The starting design is an 81-residue minibinder that lays its first helix against a mostly helical patch of its target, a DUF6922 domain-containing protein from Planctomycetota.

Target: MISDTVKDIISPCLWGAAVRLLDLEADKFLIIERLLEHGGDRQIEFVLSNYEYADIIRVVRESSYLSSKTVNYWCLFFNLKRENTRCFQKQYRHLSPPF

Starting binder: MKKLLNRIRFRMFRAVGIAKFPAINALHQQLVAFFEAGGTDLEAMLEKAAADMRKNGVSEEVIQKLIQVTRETIEEDKANQ

Here is the predicted structure of the unmutated complex.
Amino acid sequence: MISDTVKDIISPCLWGAAVRLLDLEADKFLIIERLLEHGGDRQIEFVLSNYEYADIIRVVRESSYLSSKTVNYWCLFFNLKRENTRCFQKQYRHLSPPF
Amino acid sequence: MKKLLNRIRFRMFRAVGIAKFPAINALHQQLVAFFEAGGTDLEAMLEKAAADMRKNGVSEEVIQKLIQVTRETIEEDKANQ
């Protein structure tokens, strides 16, 4: 069961989700994704404090929800190549060799 | 410890901006090394890091923001233990 403090942090970013029914581990992809995209400093510090880097990096690479601005920022933060993210692969698909 | 270092890194990005990435990254790596070595004198480490940034052409304004953010975040973490 998510504590009241955690609910207060995450609920502003989780439109349409029943926050009280979320599991911080099972729903981590959704939680990380929404907090990185819509969160302020408090939400981002929650993500960095409560999730493993590998999980956060997977969201940055694989999310179809994150904007290119958000992906760009976190690629720099984590020292990742933008070309290795779903966001930028979609944007570059027709510019890359099709082969 | 890893999570503290990440909070410091994020707060550094917020304080001086993404364009200052080389200075942020350099200080972050020095902090990682300091804590991995079991360092005890944070202020001496910060003074050396400031000198290195100055040598590399980082403005005093940026240096002081990075140092202050680092100091404040570490103090906050100790208070919560």

At the centre, binder F10 nestles among the target's I44, L48, W74 and F77 and reaches D41 and E45. Binder R11 and R14 form salt bridges with target E45 and D41 respectively, while binder K3 and R9 hydrogen bond to the target's backbone. Further along, binder F13, I18 and F21 gather around target L76.

All structures and outcomes here are computed predictions, and real binding may differ. Each step makes one or two replacements in the template, the best binder so far.

Does K3E/F10Y show enhanced predicted affinity over the starting template? No, diminished. Binder K3 normally hydrogen bonds to the backbone of target S49, and F10 fills the central hydrophobic patch. The variant has no reliable placement. A negative charge near an acidic surface and a hydroxyl among nonpolar groups could each be responsible.

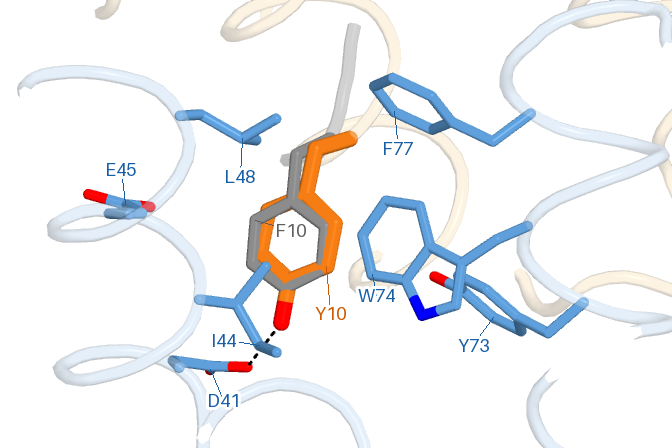
F10Y among target I44, L48, W74 and F77, with the old side chain gray, the new one orange and target residues blue. Throughout, dashed lines are the polar contacts of just the one model drawn; only those that persist from model to model count as bonds in the text.

Does R14F leave the binder's predicted affinity intact? No, it drops sharply. The arginine pairs with target D41, and with phenylalanine there the binder finds no convincing position. The ring cannot form that salt bridge, and its rigid bulk may also fit poorly beside the aspartate.

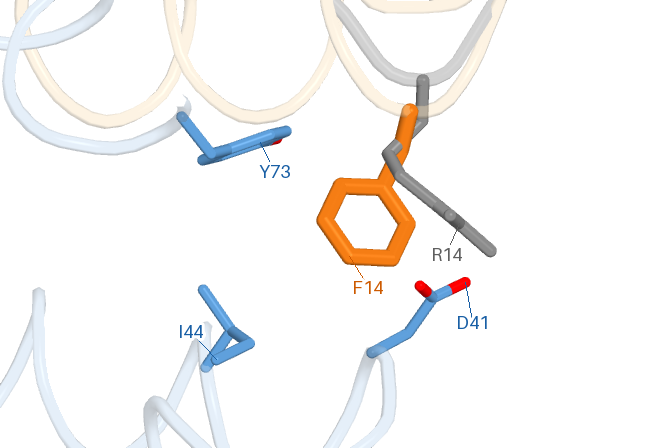
R14F beside target D41, I44 and Y73.

Is K3V/F13Y worth making? Probably not; binding is predicted to fall steeply. Valine cannot supply the lysine's hydrogen bond to target S49, and tyrosine adds a polar tip to a ring that lies against target Y73, L76 and F77. The modelled complex is too uncertain to show which matters more.

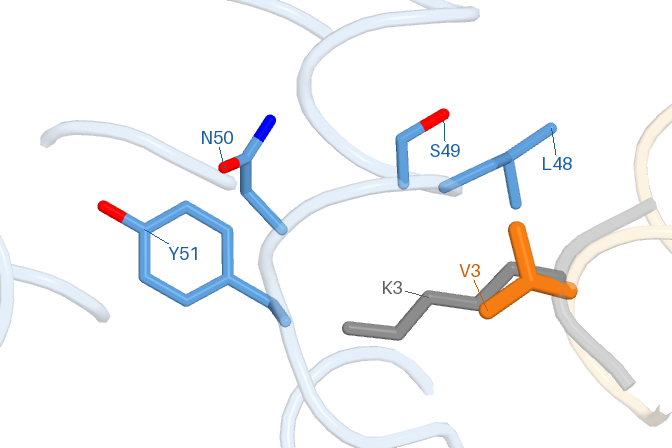
K3V near target L48, S49, N50 and Y51.

Would F21L be a gain or a loss for binding? A predicted gain. On the binder's second helix, F21 leans on target L76, whereas leucine makes no lasting contact. Binder K3 and N6 also lose their hydrogen bonds to target S49 and Y53, and binder F13 leaves target L76. These losses do not explain the improvement, though a smaller side chain may let the helices settle more comfortably. F21L joins the template.

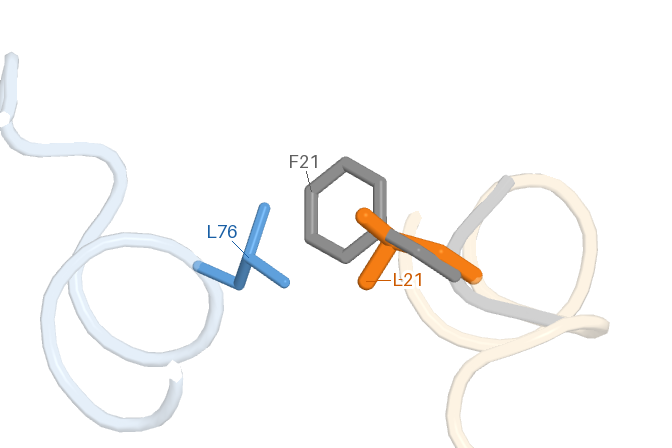
F21L next to target L76.

Does K3F/N25Q improve on the new template's predicted affinity? No, it is greatly diminished. In this template, binder K3 touches target S49 and forms a salt bridge with E52, while binder N25, on the second helix, has no regular partner. The variant cannot be placed reliably. Losing the lysine seems the likelier cause, but the replacements are not tested apart.

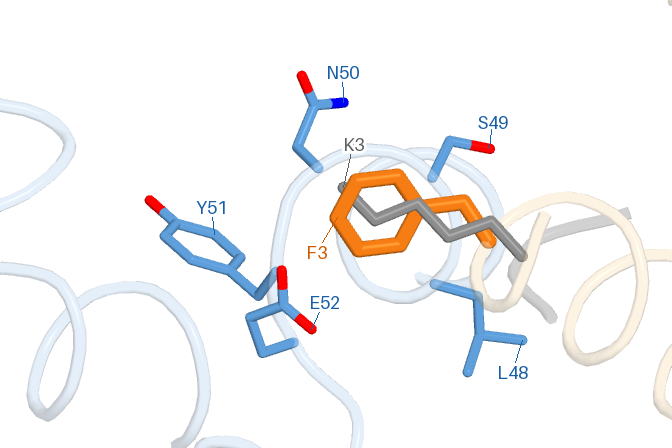
K3F alongside target residues L48 through E52.

Does predicted affinity survive K3P/F13M? No, it falls a long way, and no clear binding mode remains. Proline removes the charge that pairs with target E52 and may disturb the start of the helix. Methionine puts a flexible chain where a ring meets target Y73 and F77. Either could contribute.

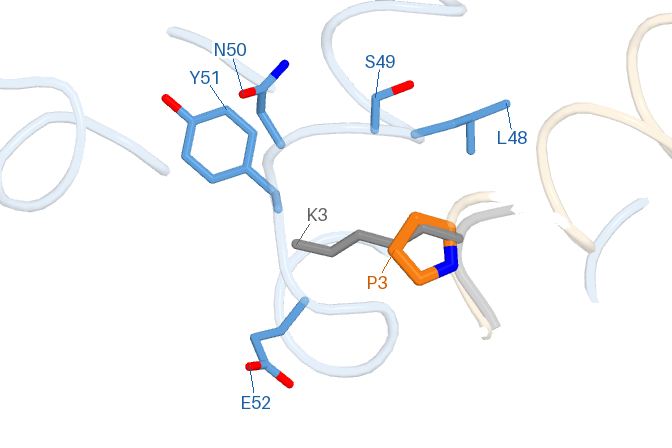
K3P with target S49, E52 and their neighbours.

Is there a case for F10V? Probably not; a large fall in binding is predicted. The phenylalanine spans the site from target I44 and L48 to W74 and F77. Valine is also hydrophobic, but probably too short to fill that space, and it is less suited to a helix. The binder's position becomes uncertain.

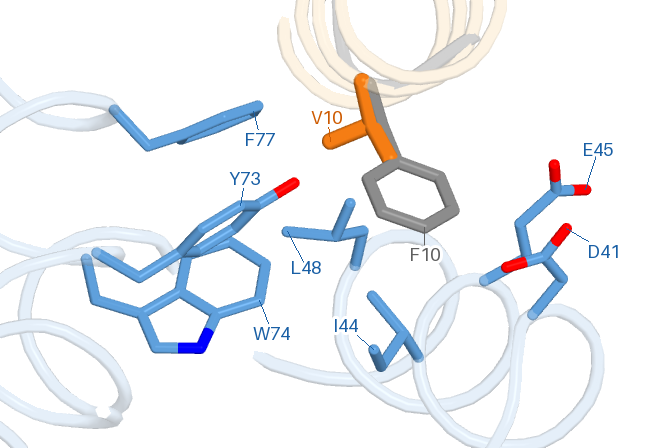
F10V, laid onto the earlier design's pose, among target I44, L48, W74 and F77.

Would R9W help or hurt binding? It is predicted to hurt badly. Binder R9 rests against target F77 and hydrogen bonds to its backbone. The variant gives no dependable complex, plausibly because a broad, stiff indole cannot deliver a hydrogen bond donor to the same spot as a slender arginine.

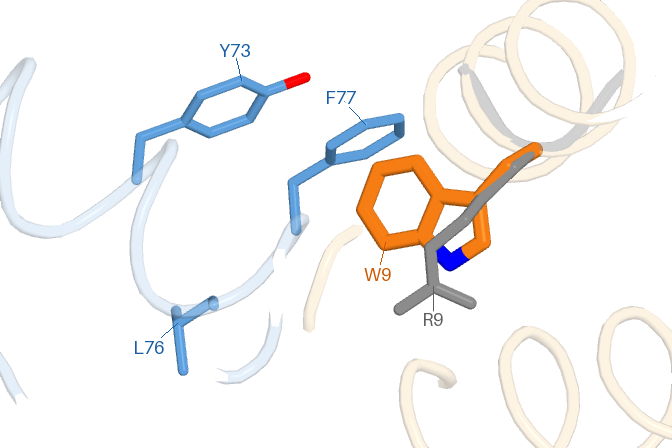
R9W near target Y73, L76 and F77.

Does K2R/R9K show enhanced affinity over the template? Yes, the prediction is for tighter binding. Binder K2 has no consistent partner, but arginine there reaches target Y53, whose aromatic ring is a good match for a flat, cationic group. Lysine at position 9 keeps both the packing and the backbone hydrogen bond with target F77. The new contact is a tempting explanation, although neither replacement can be credited alone. Both enter the template.

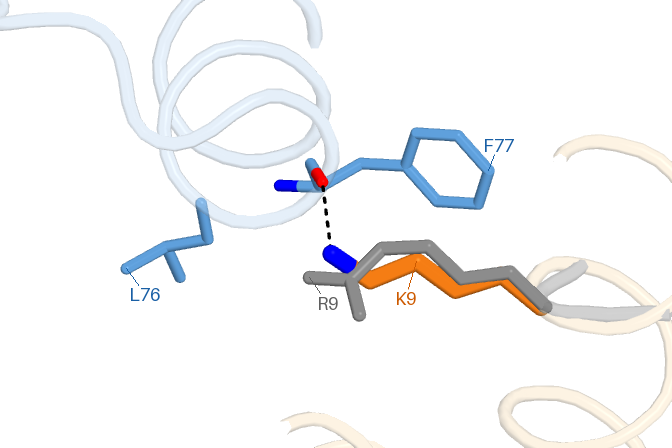
R9K beside target L76 and F77.

Does L21V leave affinity intact? Yes, it is predicted to stay about the same. Leucine only grazes target L76, while valine sits against it, and binder R7 picks up a contact with target E45. Extra contact at this edge apparently adds little, and the template keeps L21.

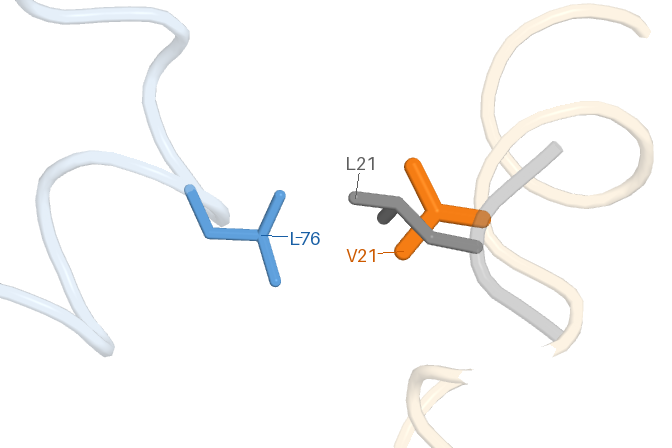
L21V next to target L76.

Would K3S be worth it? Probably not; binding is expected to weaken. Serine still touches target S49, but gives up the lysine's packing and salt bridge with E52 in the target's loop. That suggests position 3 benefits from reach and positive charge.

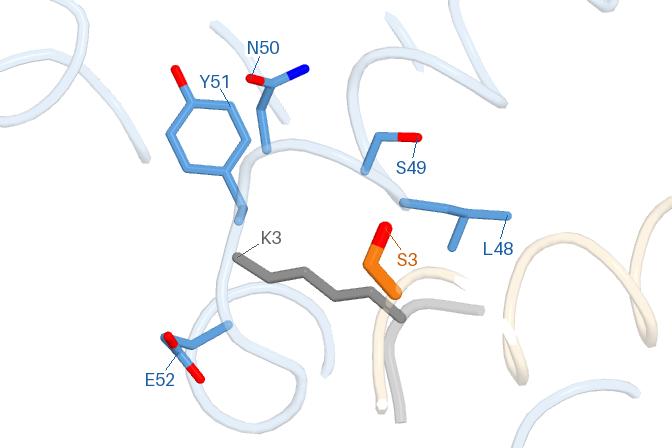
K3S near the target stretch from L48 to E52.

Is R11Y a gain or a loss for binding? A large predicted loss. Binder R11 lies along target E45 and pairs with its charge. With tyrosine, no trustworthy arrangement emerges, presumably because a neutral ring is a poor substitute for a cation beside this glutamate.

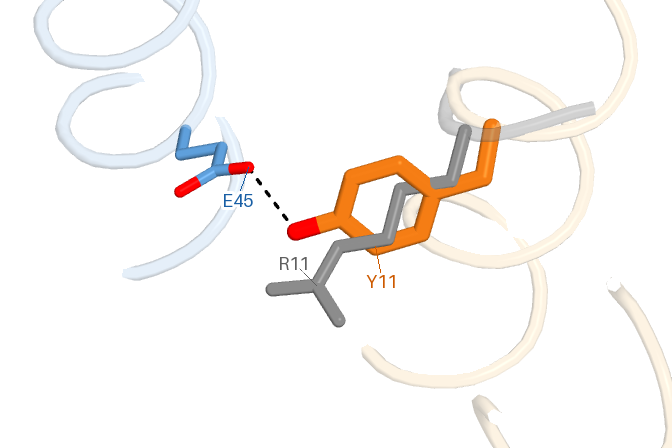
R11Y beside target E45.

Does R14E/L21F raise predicted affinity above the template's? No, it lowers it. Glutamate turns the salt bridge with target D41 into a meeting of like charges. The restored F21 presses on target L76, and I18, in the binder's loop, gains contact with target Y73. Repulsion is a likely cost, but phenylalanine has already fared worse than leucine at position 21, so both replacements may count.

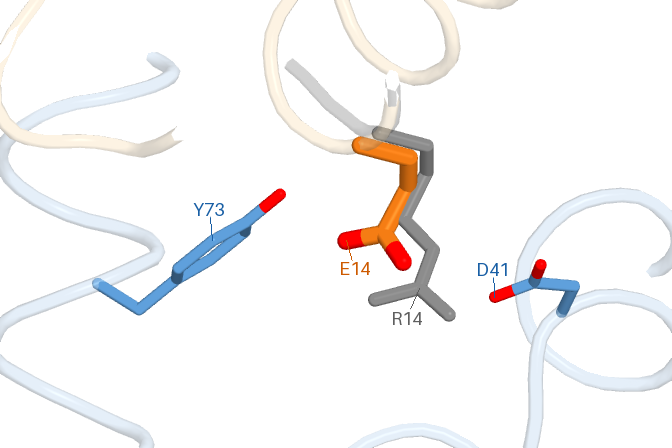
R14E with target D41 and Y73.

Does F13I leave the binder's affinity intact? In fact, it is predicted to increase. Phenylalanine touches target Y73 and F77, and isoleucine keeps only F77. Binder R7 gains contact with target E45, while binder I18 parts from target L76. A more compact hydrophobic residue may let the first helix seat better, though the contacts do not settle the matter. F13I is carried into the template.

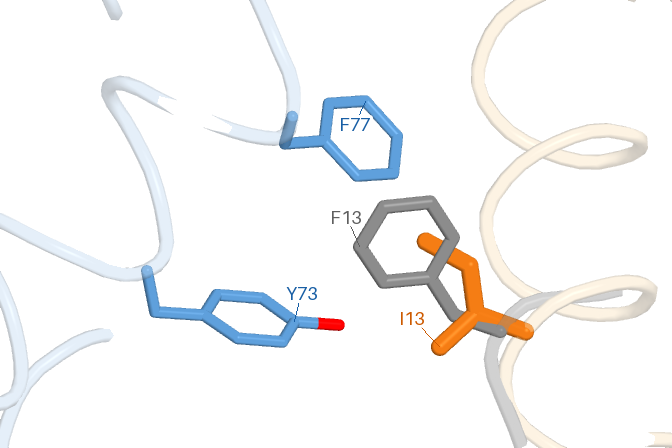
F13I beside target Y73 and F77.

Is F10Q a worthwhile replacement? Probably not; predicted binding falls sharply, and the binder has no well-defined position. In this template, F10 lies against target I44, L48 and F77 as well as D41 and E45. A polar amide probably cannot cover the nonpolar part of that surface as the ring does.

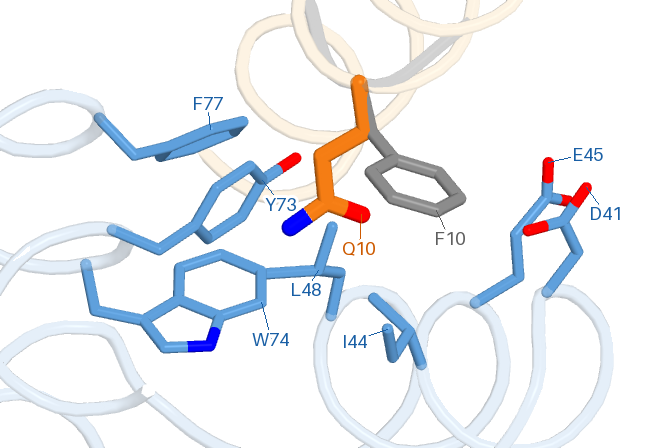
F10Q, overlaid on the earlier design's pose, with target I44, L48, W74 and F77.

Would K3T be a gain or a loss? A loss in predicted binding. Like serine, threonine stays against target S49 but loses the salt bridge to E52, and binder R7 also slips off target E45. The similar outcomes of these short, neutral side chains strengthen the case for lysine's length and charge.

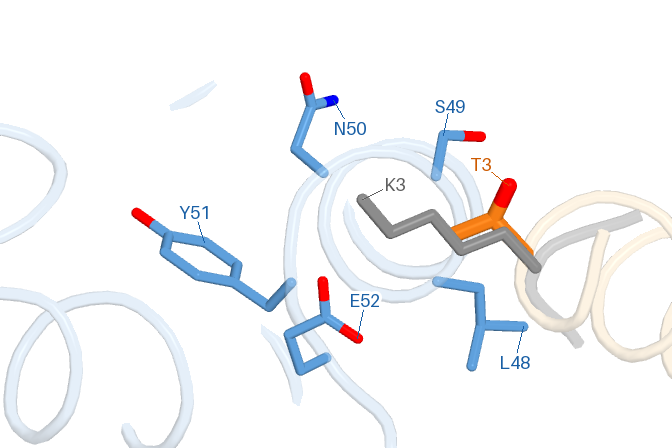
K3T near target S49, E52 and the surrounding residues.

Does R14E/I18F show enhanced predicted affinity over the template? No, diminished. Binder I18 only brushes target Y73, whereas phenylalanine settles against both Y73 and L76. However, binder E14 again puts a negative charge near target D41, and binder R7 loses touch with target E45. Any benefit from the added packing appears to be outweighed.

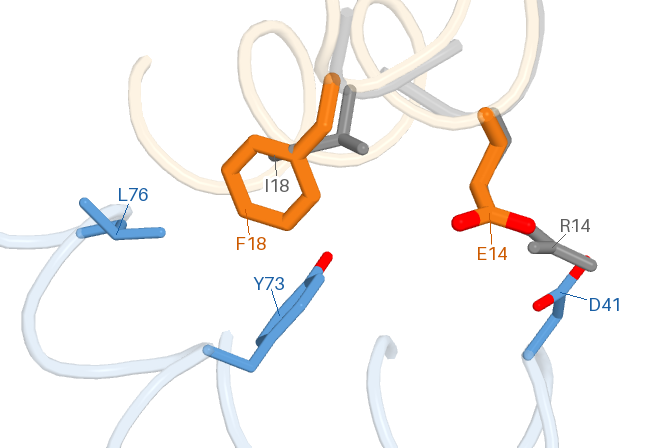
R14E/I18F with target D41, Y73 and L76.

Does predicted affinity hold up under K9W? No, it drops heavily, leaving no credible bound arrangement. Lysine, like arginine before it, lies against target F77 and donates a hydrogen bond to its backbone. Tryptophan fares badly in place of either, suggesting a need for a long, flexible donor.

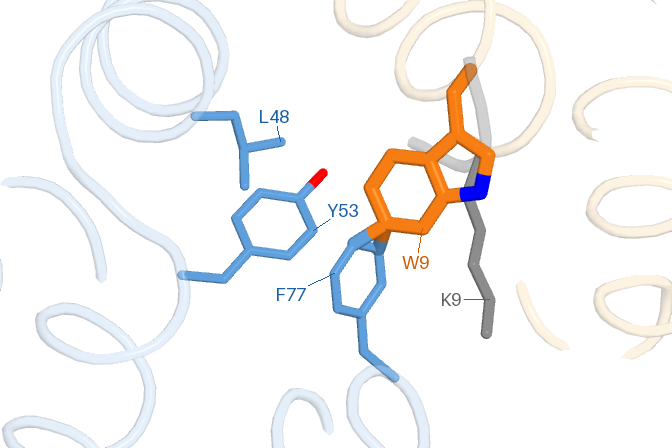
K9W near target L48, Y53 and F77.

Is F10M/I13F worth making? Probably not; much weaker binding is predicted, with no secure placement. Methionine removes the ring from the central patch, and I13F undoes a favorable replacement beside target F77. Both plausibly contribute, in unknown shares.

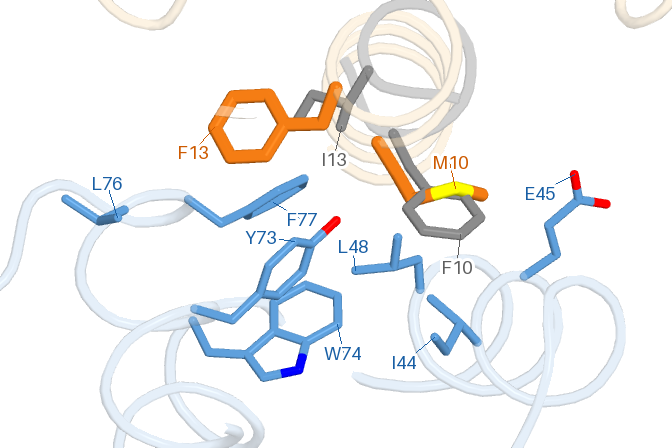
F10M/I13F among target I44, L48, Y73, W74 and F77.

The best design in the series is K2R/R9K/F13I/F21L, which is predicted to bind far better than the starting design, through a confidently modelled interface.

Its sequence: MRKLLNRIKFRMIRAVGIAKLPAINALHQQLVAFFEAGGTDLEAMLEKAAADMRKNGVSEEVIQKLIQVTRETIEEDKANQ

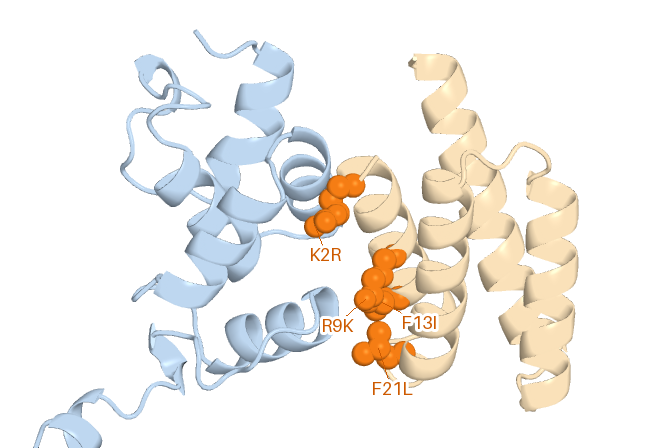
The whole final complex, with the target pale blue, the binder pale orange and side chains that differ from the start as orange spheres.

For this target, the predictions favor a binder helix with a hydrophobic centre flanked by long, positively charged side chains. The centre is binder F10, against target I44, L48 and F77. Valine and glutamine are each very costly there, and variants carrying tyrosine or methionine alongside another replacement also lose ground. Around it, binder K3, R11 and R14 pair with target E52, E45 and D41 respectively. Binder position 9 suits lysine or arginine, which can reach the backbone of target F77, and arginine at position 2 adds contact with target Y53, though its separate value is untested.

Toward target Y73 and L76, the predictions prefer moderate aliphatic side chains to phenylalanine: isoleucine at binder position 13, and leucine or valine at 21. More contact on that side does not reliably improve predicted binding. The changes to avoid are removing the ring at position 10, shortening or neutralizing K3, putting an acid next to target D41, and placing aromatic residues at binder positions 9, 11 or 14.